Minibinder interface with ZapA from Nitrososphaerota

The binder covers a mostly helical surface of the cell division protein ZapA from Nitrososphaerota, where aromatic and aliphatic side chains lie among serines and charged residues. It is a 91-residue minibinder and meets this surface with its second and third helices. All structures here are computed, and every outcome reflects a prediction for the interface rather than a measured affinity.

Target sequence, which may be a single domain of the protein: MIKEKIKVNNRSYDISLNEQTQMYAMKLRRLYQQSYSDMDSFDEVSSEISSTISNLLKHAASPEVREDDMDGVIQQILKMYEKSVKK

Starting binder: SSEDQEEIKEKIIILANKLRFILEKGIKISLLSILKMAETILKLIKQLGPPIRKKFKEEFREVFALVHKAIDKFMRKVNGEEDADDEEEEN

Folding the sequences together gives this model.
């Protein structure tokens, strides 16, 4: 389990990555790459991205992430995930 | 129905031009919002049948290139391909 406190737009969020939330982070990274590569299936990929983001933020971030902070929080979570799996 | 098809075409044009404006002006919205707009445009285009679908994909290719650029920029910050100073490019 990885735990960090992050700050986005002067708001603090507690981030916890267990096995479940790490799987959501891995899936999200793959989906961003897939949406980049396959425009014809993009609408299906976008639906999965939306669901994966909702699950990731709900289980990994506290308090509830404001819409304005979503990109920053997601990027920090993906960075945390990338550092944890590099080894 | 030809009336339904024209309504769909009009919606595509409106949404694609709105997305182009947002991306060109650098209006601050989440990547998720950008992707949902792009998804909506593509779903509407799919309702038009293959020959018309091809025409609209060609006509709006530049808009989707801007979406691609936004995804790439989002992921570069995650990958650390540029320093933290990269946020200042938006200034």

Mutations are always in the binder. Each variant is built on the current lead, meaning the best design so far, and is compared with it. The starting binder is the first lead.

Variant 1. Leu35→Phe and Lys36→Arg in helix 2 come with Phe74→Tyr in helix 3. Leu35 packs against target Phe42 and Ile49, Lys36 grazes target Ser50, and Phe74 sits among target Tyr32, Asp71, Ile74 and Gln75. The predicted effect on binding is unfavorable, and the lead stays. Phe35 keeps the leucine's partners and Arg36 forms a salt bridge with target Glu67, but Tyr74 retains only Gln75. That loss is a plausible cause, although the mutations cannot be separated here.

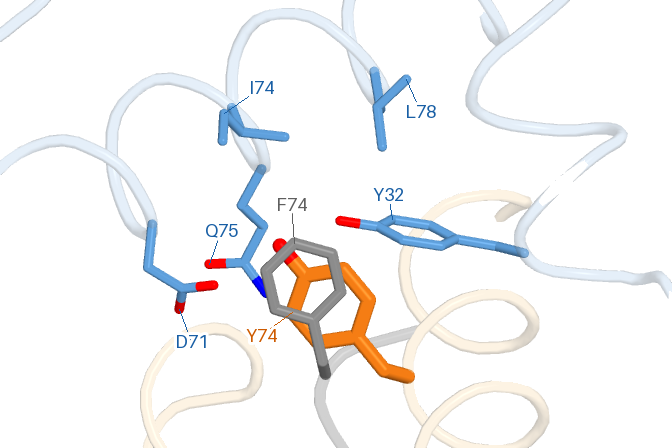
Phe74→Tyr beside target Tyr32, Asp71, Ile74, Gln75 and Leu78, with the old side chain gray, the new one orange and target residues blue. Here and below, any dashes link polar atoms that lie close in one sampled model; the discussion ignores those that don't recur across predictions.

Variant 2. Leu42→Ala shortens a helix 2 side chain resting on target Phe42, and Phe74→Leu replaces the ring lying among target Tyr32, Asp71, Ile74 and Gln75. Predicted affinity is flat, so neither is kept. Ala42 touches target Asp43 instead, while Leu74 gives up Tyr32 but holds the rest. Leucine appears long and nonpolar enough to do much of the ring's work.

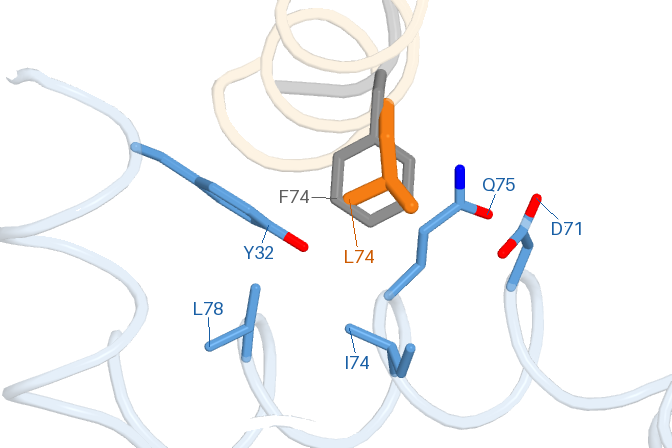
Phe74→Leu with target Tyr32, Asp71, Ile74, Gln75 and Leu78.

Variant 3. Ser30→Arg changes a loop residue that brushes target Asp71. Leu31→Tyr changes its helix 2 neighbor, which packs on target Tyr32 and makes a backbone hydrogen bond to Asp71. The pair roughly matches the current lead in the prediction and is set aside. Arg30 only skims target Glu67 and Asp71, forming no salt bridge. Tyr31 loses Tyr32 but preserves the backbone bond, which needs no particular side chain.

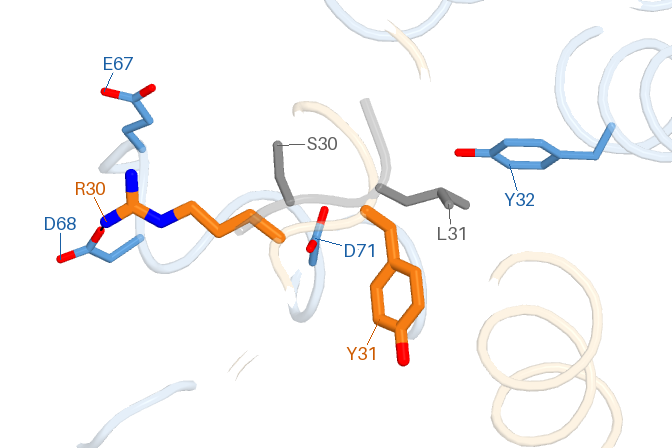
Ser30→Arg and Leu31→Tyr near target Tyr32, Glu67, Asp68 and Asp71.

Variant 4. Leu35→Glu puts an acid where leucine meets target Phe42 and Ile49. His68→Gln, in helix 3, replaces a residue that packs on and hydrogen-bonds to target Tyr36. The call on predicted binding is favorable, and both mutations enter the lead. Glu35 leaves Ile49, packs on target Tyr32 and Phe42, and hydrogen-bonds to Tyr32. Gln68 lies against target Ser35 and Tyr36 and bonds to the latter's backbone. Either new arrangement could account for the gain.

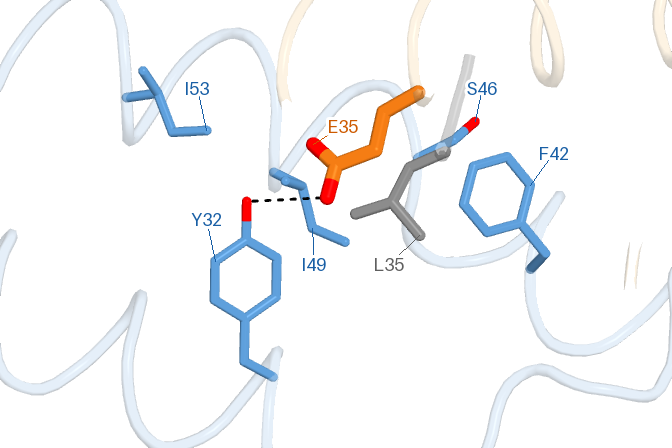
Leu35→Glu among target Tyr32, Phe42, Ser46, Ile49 and Ile53.

Variant 5. Ile45→Phe enlarges a helix 2 residue with no lasting contact to the target. Computed affinity holds about level, and the lead is unchanged. Phe45 reaches target Met39, but binder Glu35 loses target Tyr32 and binder Lys57 loses its salt bridge to target Asp40. The gains and losses may simply cancel.

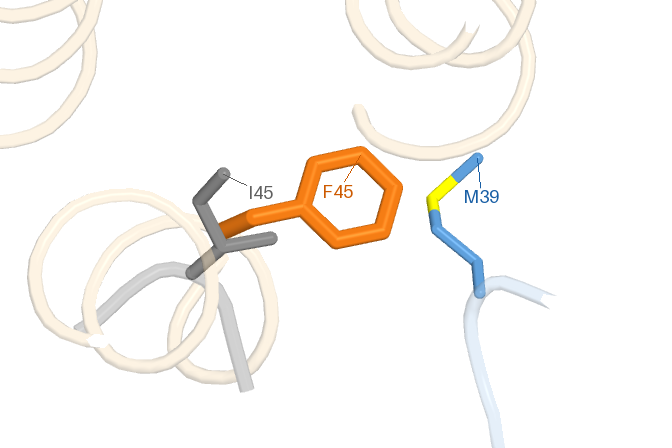
Ile45→Phe next to target Met39.

Variant 6. Glu39→Ile alters a helix 2 residue lying on target Ser46, and Phe74→Thr removes the ring that meets target Tyr32, Asp71, Ile74 and Gln75. This set is predicted to underperform the current lead by a wide margin and is dropped. Ile39 adds packing on target Phe42, but Thr74 touches only Gln75, and binder Glu35 lets go of Tyr32. Threonine is probably too short for the site, though Ile39 may share the blame.

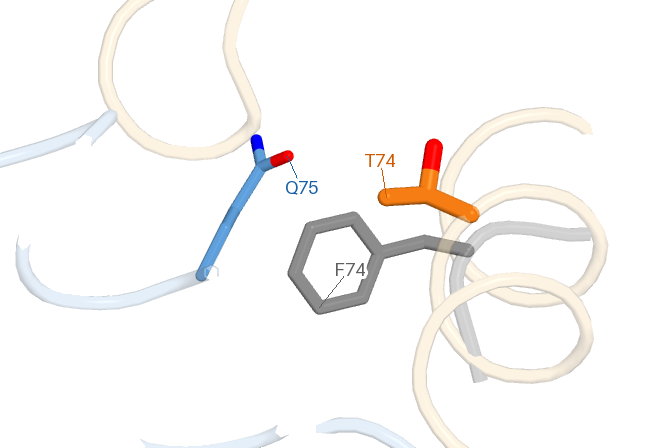
Phe74→Thr beside target Gln75, with the old binder laid onto the new pose.

Variant 7. Phe74→Val changes the same ring alone, again starting from contacts with target Tyr32, Asp71, Ile74 and Gln75. The predicted effect is strongly unfavorable, so Phe74 stays. Like threonine, valine reaches only Gln75. Since valine has no hydroxyl, the likely fault is the short, beta-branched shape they share, which reaches less far than leucine and also suits a helix less well.

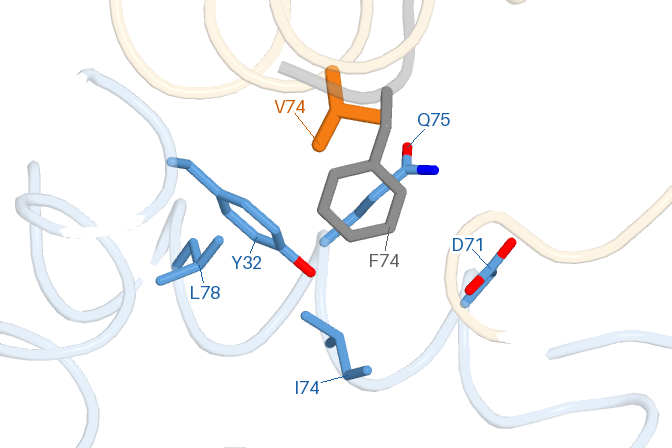
Phe74→Val with target Tyr32, Asp71, Ile74, Gln75 and Leu78.

Variant 8. Glu35→Phe replaces the acid that hydrogen-bonds to target Tyr32 and packs on it and target Phe42. Predicted affinity goes up, and this becomes the current lead. Phe35 gives up the hydrogen bond but spans target Tyr32, Phe42 and Ile49. A nonpolar ring likely fills this hydrophobic pocket better and avoids the cost of burying a charge. In hindsight, Phe35 is an unlikely culprit in variant 1.

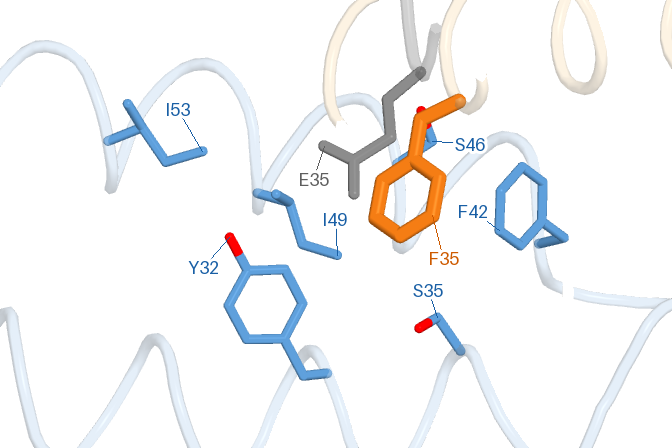
Glu35→Phe among target Tyr32, Ser35, Phe42, Ser46, Ile49 and Ile53.

Variant 9. Phe74→Tyr, this time alone, adds a hydroxyl to the ring that packs on target Tyr32, Asp71, Ile74 and Gln75. In the prediction it underperforms the current lead and is not kept. Tyr74 hydrogen-bonds to the backbone of target Asp71 and Gln75 but loses target Ile74. The new bonds apparently do not make up for the missing nonpolar contact.

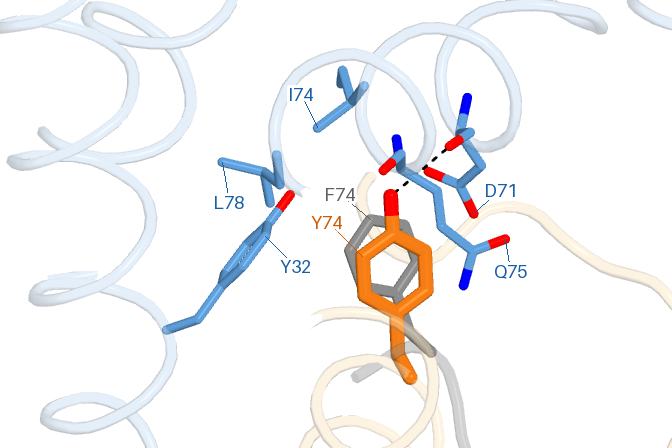
Phe74→Tyr with target Tyr32, Asp71, Ile74, Gln75 and Leu78.

Variant 10. Glu39→Asp shortens a residue that packs on target Asp43 and Ser46 and hydrogen-bonds to Ser46. Leu42→Phe enlarges one resting on target Met39 and Phe42. The call on predicted binding is unfavorable, leaving the lead as it is. Asp39 keeps the hydrogen bond but shifts its packing to target Ser47, while the binder's new Phe42 adds target Asp43. Aspartate's shorter reach or crowding by the ring could be responsible; the contacts do not say which.

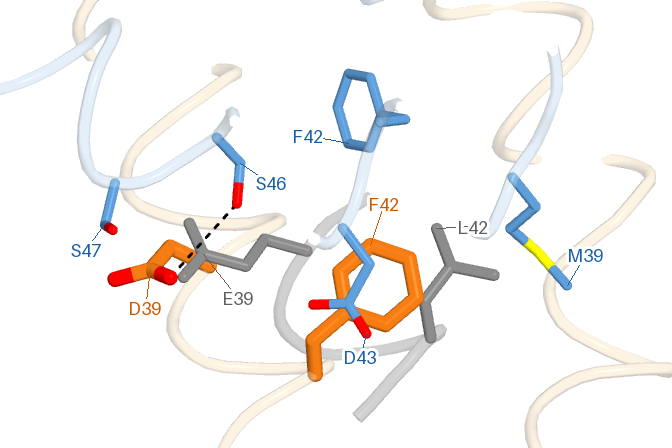
Glu39→Asp and Leu42→Phe facing target Met39, Phe42, Asp43, Ser46 and Ser47.

Variant 11. Val78→Asn changes a residue near the end of helix 3 that packs on target Gln75 and Leu78. Predicted affinity drops sharply, and Val78 stays. Asn78 still touches Leu78 but loses Gln75, and binder Lys77 loses a backbone hydrogen bond to target Lys79. A polar amide is probably a poor partner for the leucine and may loosen this end of the helix.

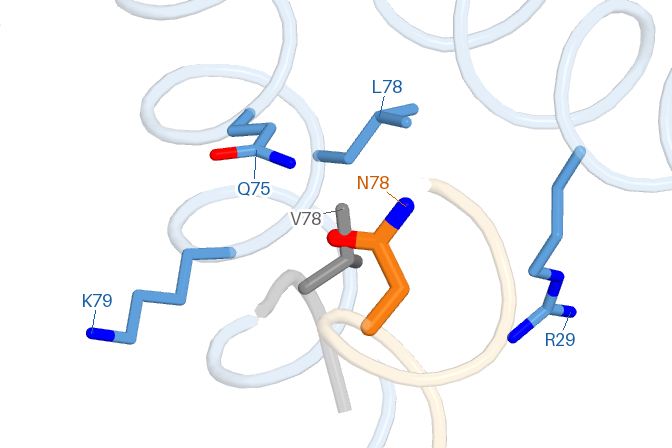
Val78→Asn near target Arg29, Gln75, Leu78 and Lys79.

Variant 12. Phe35→Tyr adds a hydroxyl to the ring lodged between target Tyr32, Phe42 and Ile49. The variant is computed to fall far short of the current lead and is discarded. Tyr35 keeps those partners, adds target Ser46 and Tyr36, and hydrogen-bonds to Tyr36. Meanwhile binder Asp72 loses Tyr36 and binder Ile71 loses target Ser35. The longer ring may displace its neighbors, but the contacts explain the size of the drop only poorly.

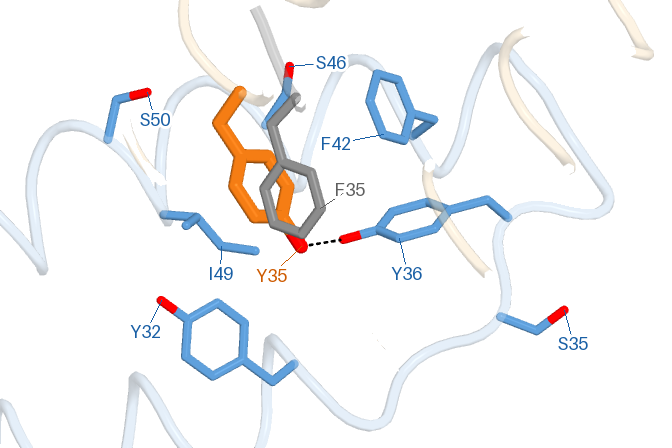
Phe35→Tyr among target Tyr32, Ser35, Tyr36, Phe42, Ser46, Ile49 and Ser50.

Variant 13. Leu31→Ala and Ala38→Asn in helix 2 come with Asp72→Ser in helix 3. The old side chains pack on target Tyr32, Phe42 and Tyr36, respectively. The predicted effect is very unfavorable, and none is carried forward. Ala31 keeps only its backbone bond to target Asp71, Asn38 adds a hydrogen bond to target Ser46, and Ser72 stays on Tyr36. Binder Phe35 also loses target Phe42, suggesting disturbed core packing that cannot be assigned to one mutation.

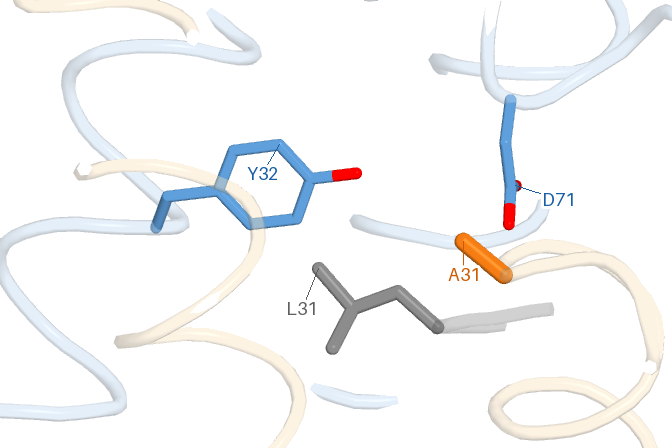
Leu31→Ala beside target Tyr32 and Asp71.

Variant 14. Ser33→Arg and Ala38→Phe lie in helix 2, and Glu81→Leu lies in the loop after helix 3. Ser33 grazes target Glu67, Ala38 packs on target Phe42, and Glu81 has no stable partner. Predicted affinity rises, and all three join the lead. Arg33 forms a salt bridge with Glu67, Phe38 covers target Met39 as well as Phe42, and Leu81 rests on target Lys79. Charge pairing and wider nonpolar coverage are both plausible contributors, but neither is tested alone.

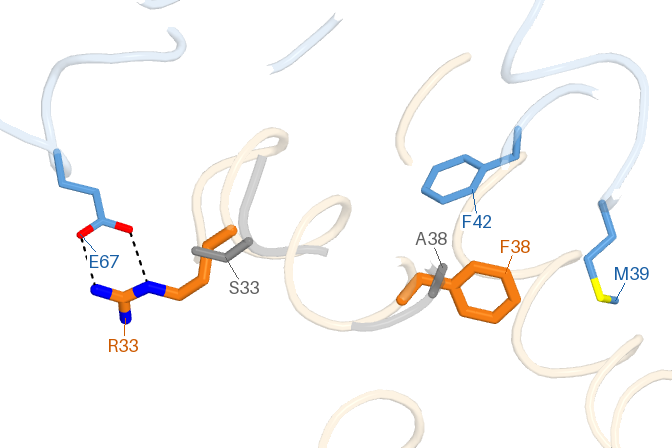
Ser33→Arg and Ala38→Phe with target Met39, Phe42 and Glu67.

Variant 15. Lys36→Ser, Phe38→Tyr and Leu81→Val are made together. Lys36 brushes target Ser50, Phe38 packs on target Met39 and Phe42, and Leu81 lies on target Lys79. The set is predicted to trail the current lead badly and is not adopted. Ser36 makes no lasting contact, Tyr38 loses Met39, and Val81 keeps Lys79. An added hydroxyl may again be spoiling a ring's fit, although the other mutations could contribute.

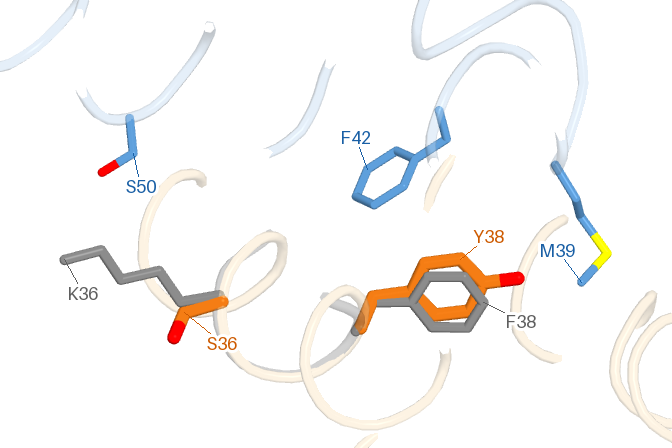
Lys36→Ser and Phe38→Tyr near target Met39, Phe42 and Ser50.

Variant 16. Phe60→Gln replaces a helix 3 ring in only glancing contact with target Met39. The call on predicted binding is favorable, making this the current lead. Gln60 is just as marginal a contact. Elsewhere, binder Phe35 gains target Ser46 and binder Glu39 and Lys43 regain target Asp43, while binder Leu32 loses target Ile53 and binder Phe64 loses target Asp38. The benefit seems indirect, and the contacts do not establish its cause.

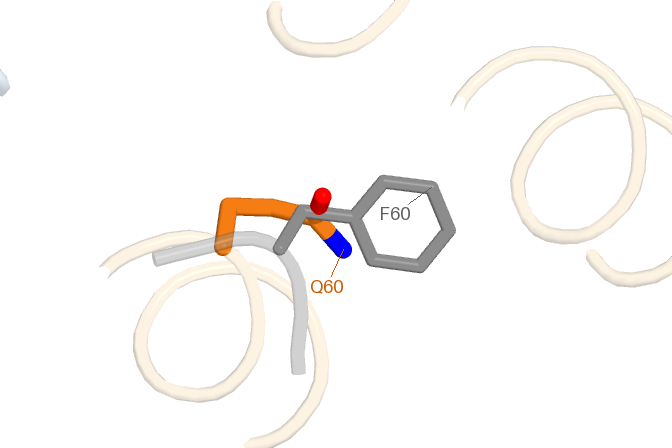
Phe60→Gln, with no target residue close enough to be drawn.

Variant 17. Lys46→Leu changes a helix 2 residue salt-bridged to target Asp43, and Asp72→His changes one that packs on and hydrogen-bonds to target Tyr36. Computed affinity is down, so the lead stands. Leu46 has no steady partner and His72 scarcely reaches Tyr36. Losing these polar links with nothing in return is the likely reason, though their shares are unknown.

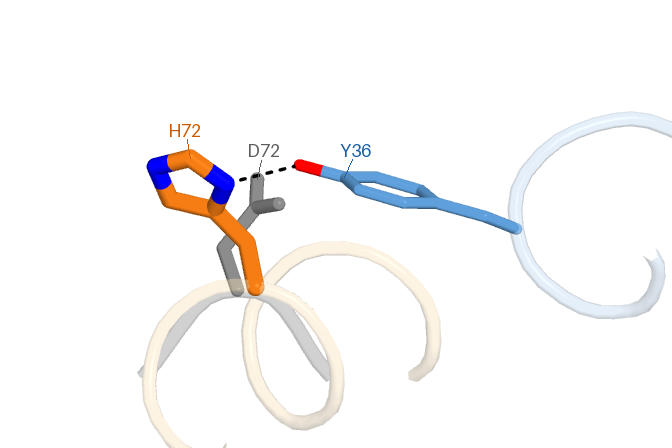
Asp72→His beside target Tyr36.

Variant 18. Phe64→Tyr adds a hydroxyl to a helix 3 ring packed on target Met39 and Phe42. It is predicted to about match the current lead and is not taken up. Tyr64 keeps that packing and hydrogen-bonds to the backbone of target Ser35, Tyr36, Asp38 and Met39. The hydroxyl seems to fit here, but its bonds may only repay the cost of leaving water.

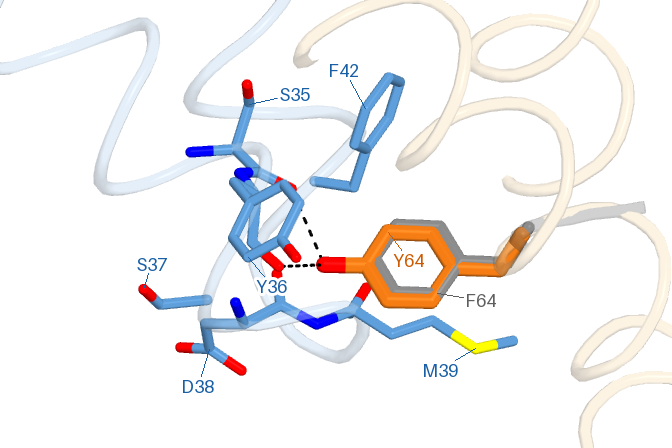
Phe64→Tyr with target Ser35, Tyr36, Ser37, Asp38, Met39 and Phe42.

The best design is variant 16, which differs from the start by Ser33→Arg, Leu35→Phe, Ala38→Phe, Phe60→Gln, His68→Gln and Glu81→Leu. It is predicted to bind far better than the starting binder, and its interface is modelled with confidence.

Final binder: SSEDQEEIKEKIIILANKLRFILEKGIKISLLRIFKMFETILKLIKQLGPPIRKKFKEEQREVFALVQKAIDKFMRKVNGLEDADDEEEEN

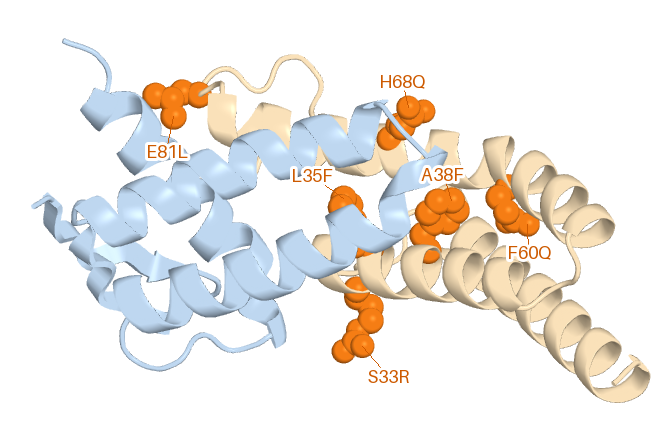
The whole final complex, with the target pale blue, the binder pale orange and side chains that differ from the start as orange spheres.

The predictions favor nonpolar side chains on both hydrophobic patches of this target. Around target Tyr32, Met39, Phe42 and Ile49, binder position 35 does best with phenylalanine, supported by Phe38 and Phe64, although Phe38 is never tested alone. Around target Ile74, Gln75 and Leu78, binder position 74 needs a long nonpolar side chain, phenylalanine or possibly leucine, and position 78 prefers valine to asparagine.

At the rim, the favored design pairs binder Arg33 with target Glu67, binder Lys46 with target Asp43, binder Glu39 with target Ser46, and binder Gln68 and Asp72 with target Tyr36. Evidence for these comes from combined mutations. Just off the interface, glutamine is favored over phenylalanine at binder position 60.

The predictions argue against short beta-branched residues at binder position 74 and against tyrosine at 35, 74 and perhaps 38. Extra hydrogen bonds alone bring no predicted gain at 35, 64 or 74, so close nonpolar fit comes first.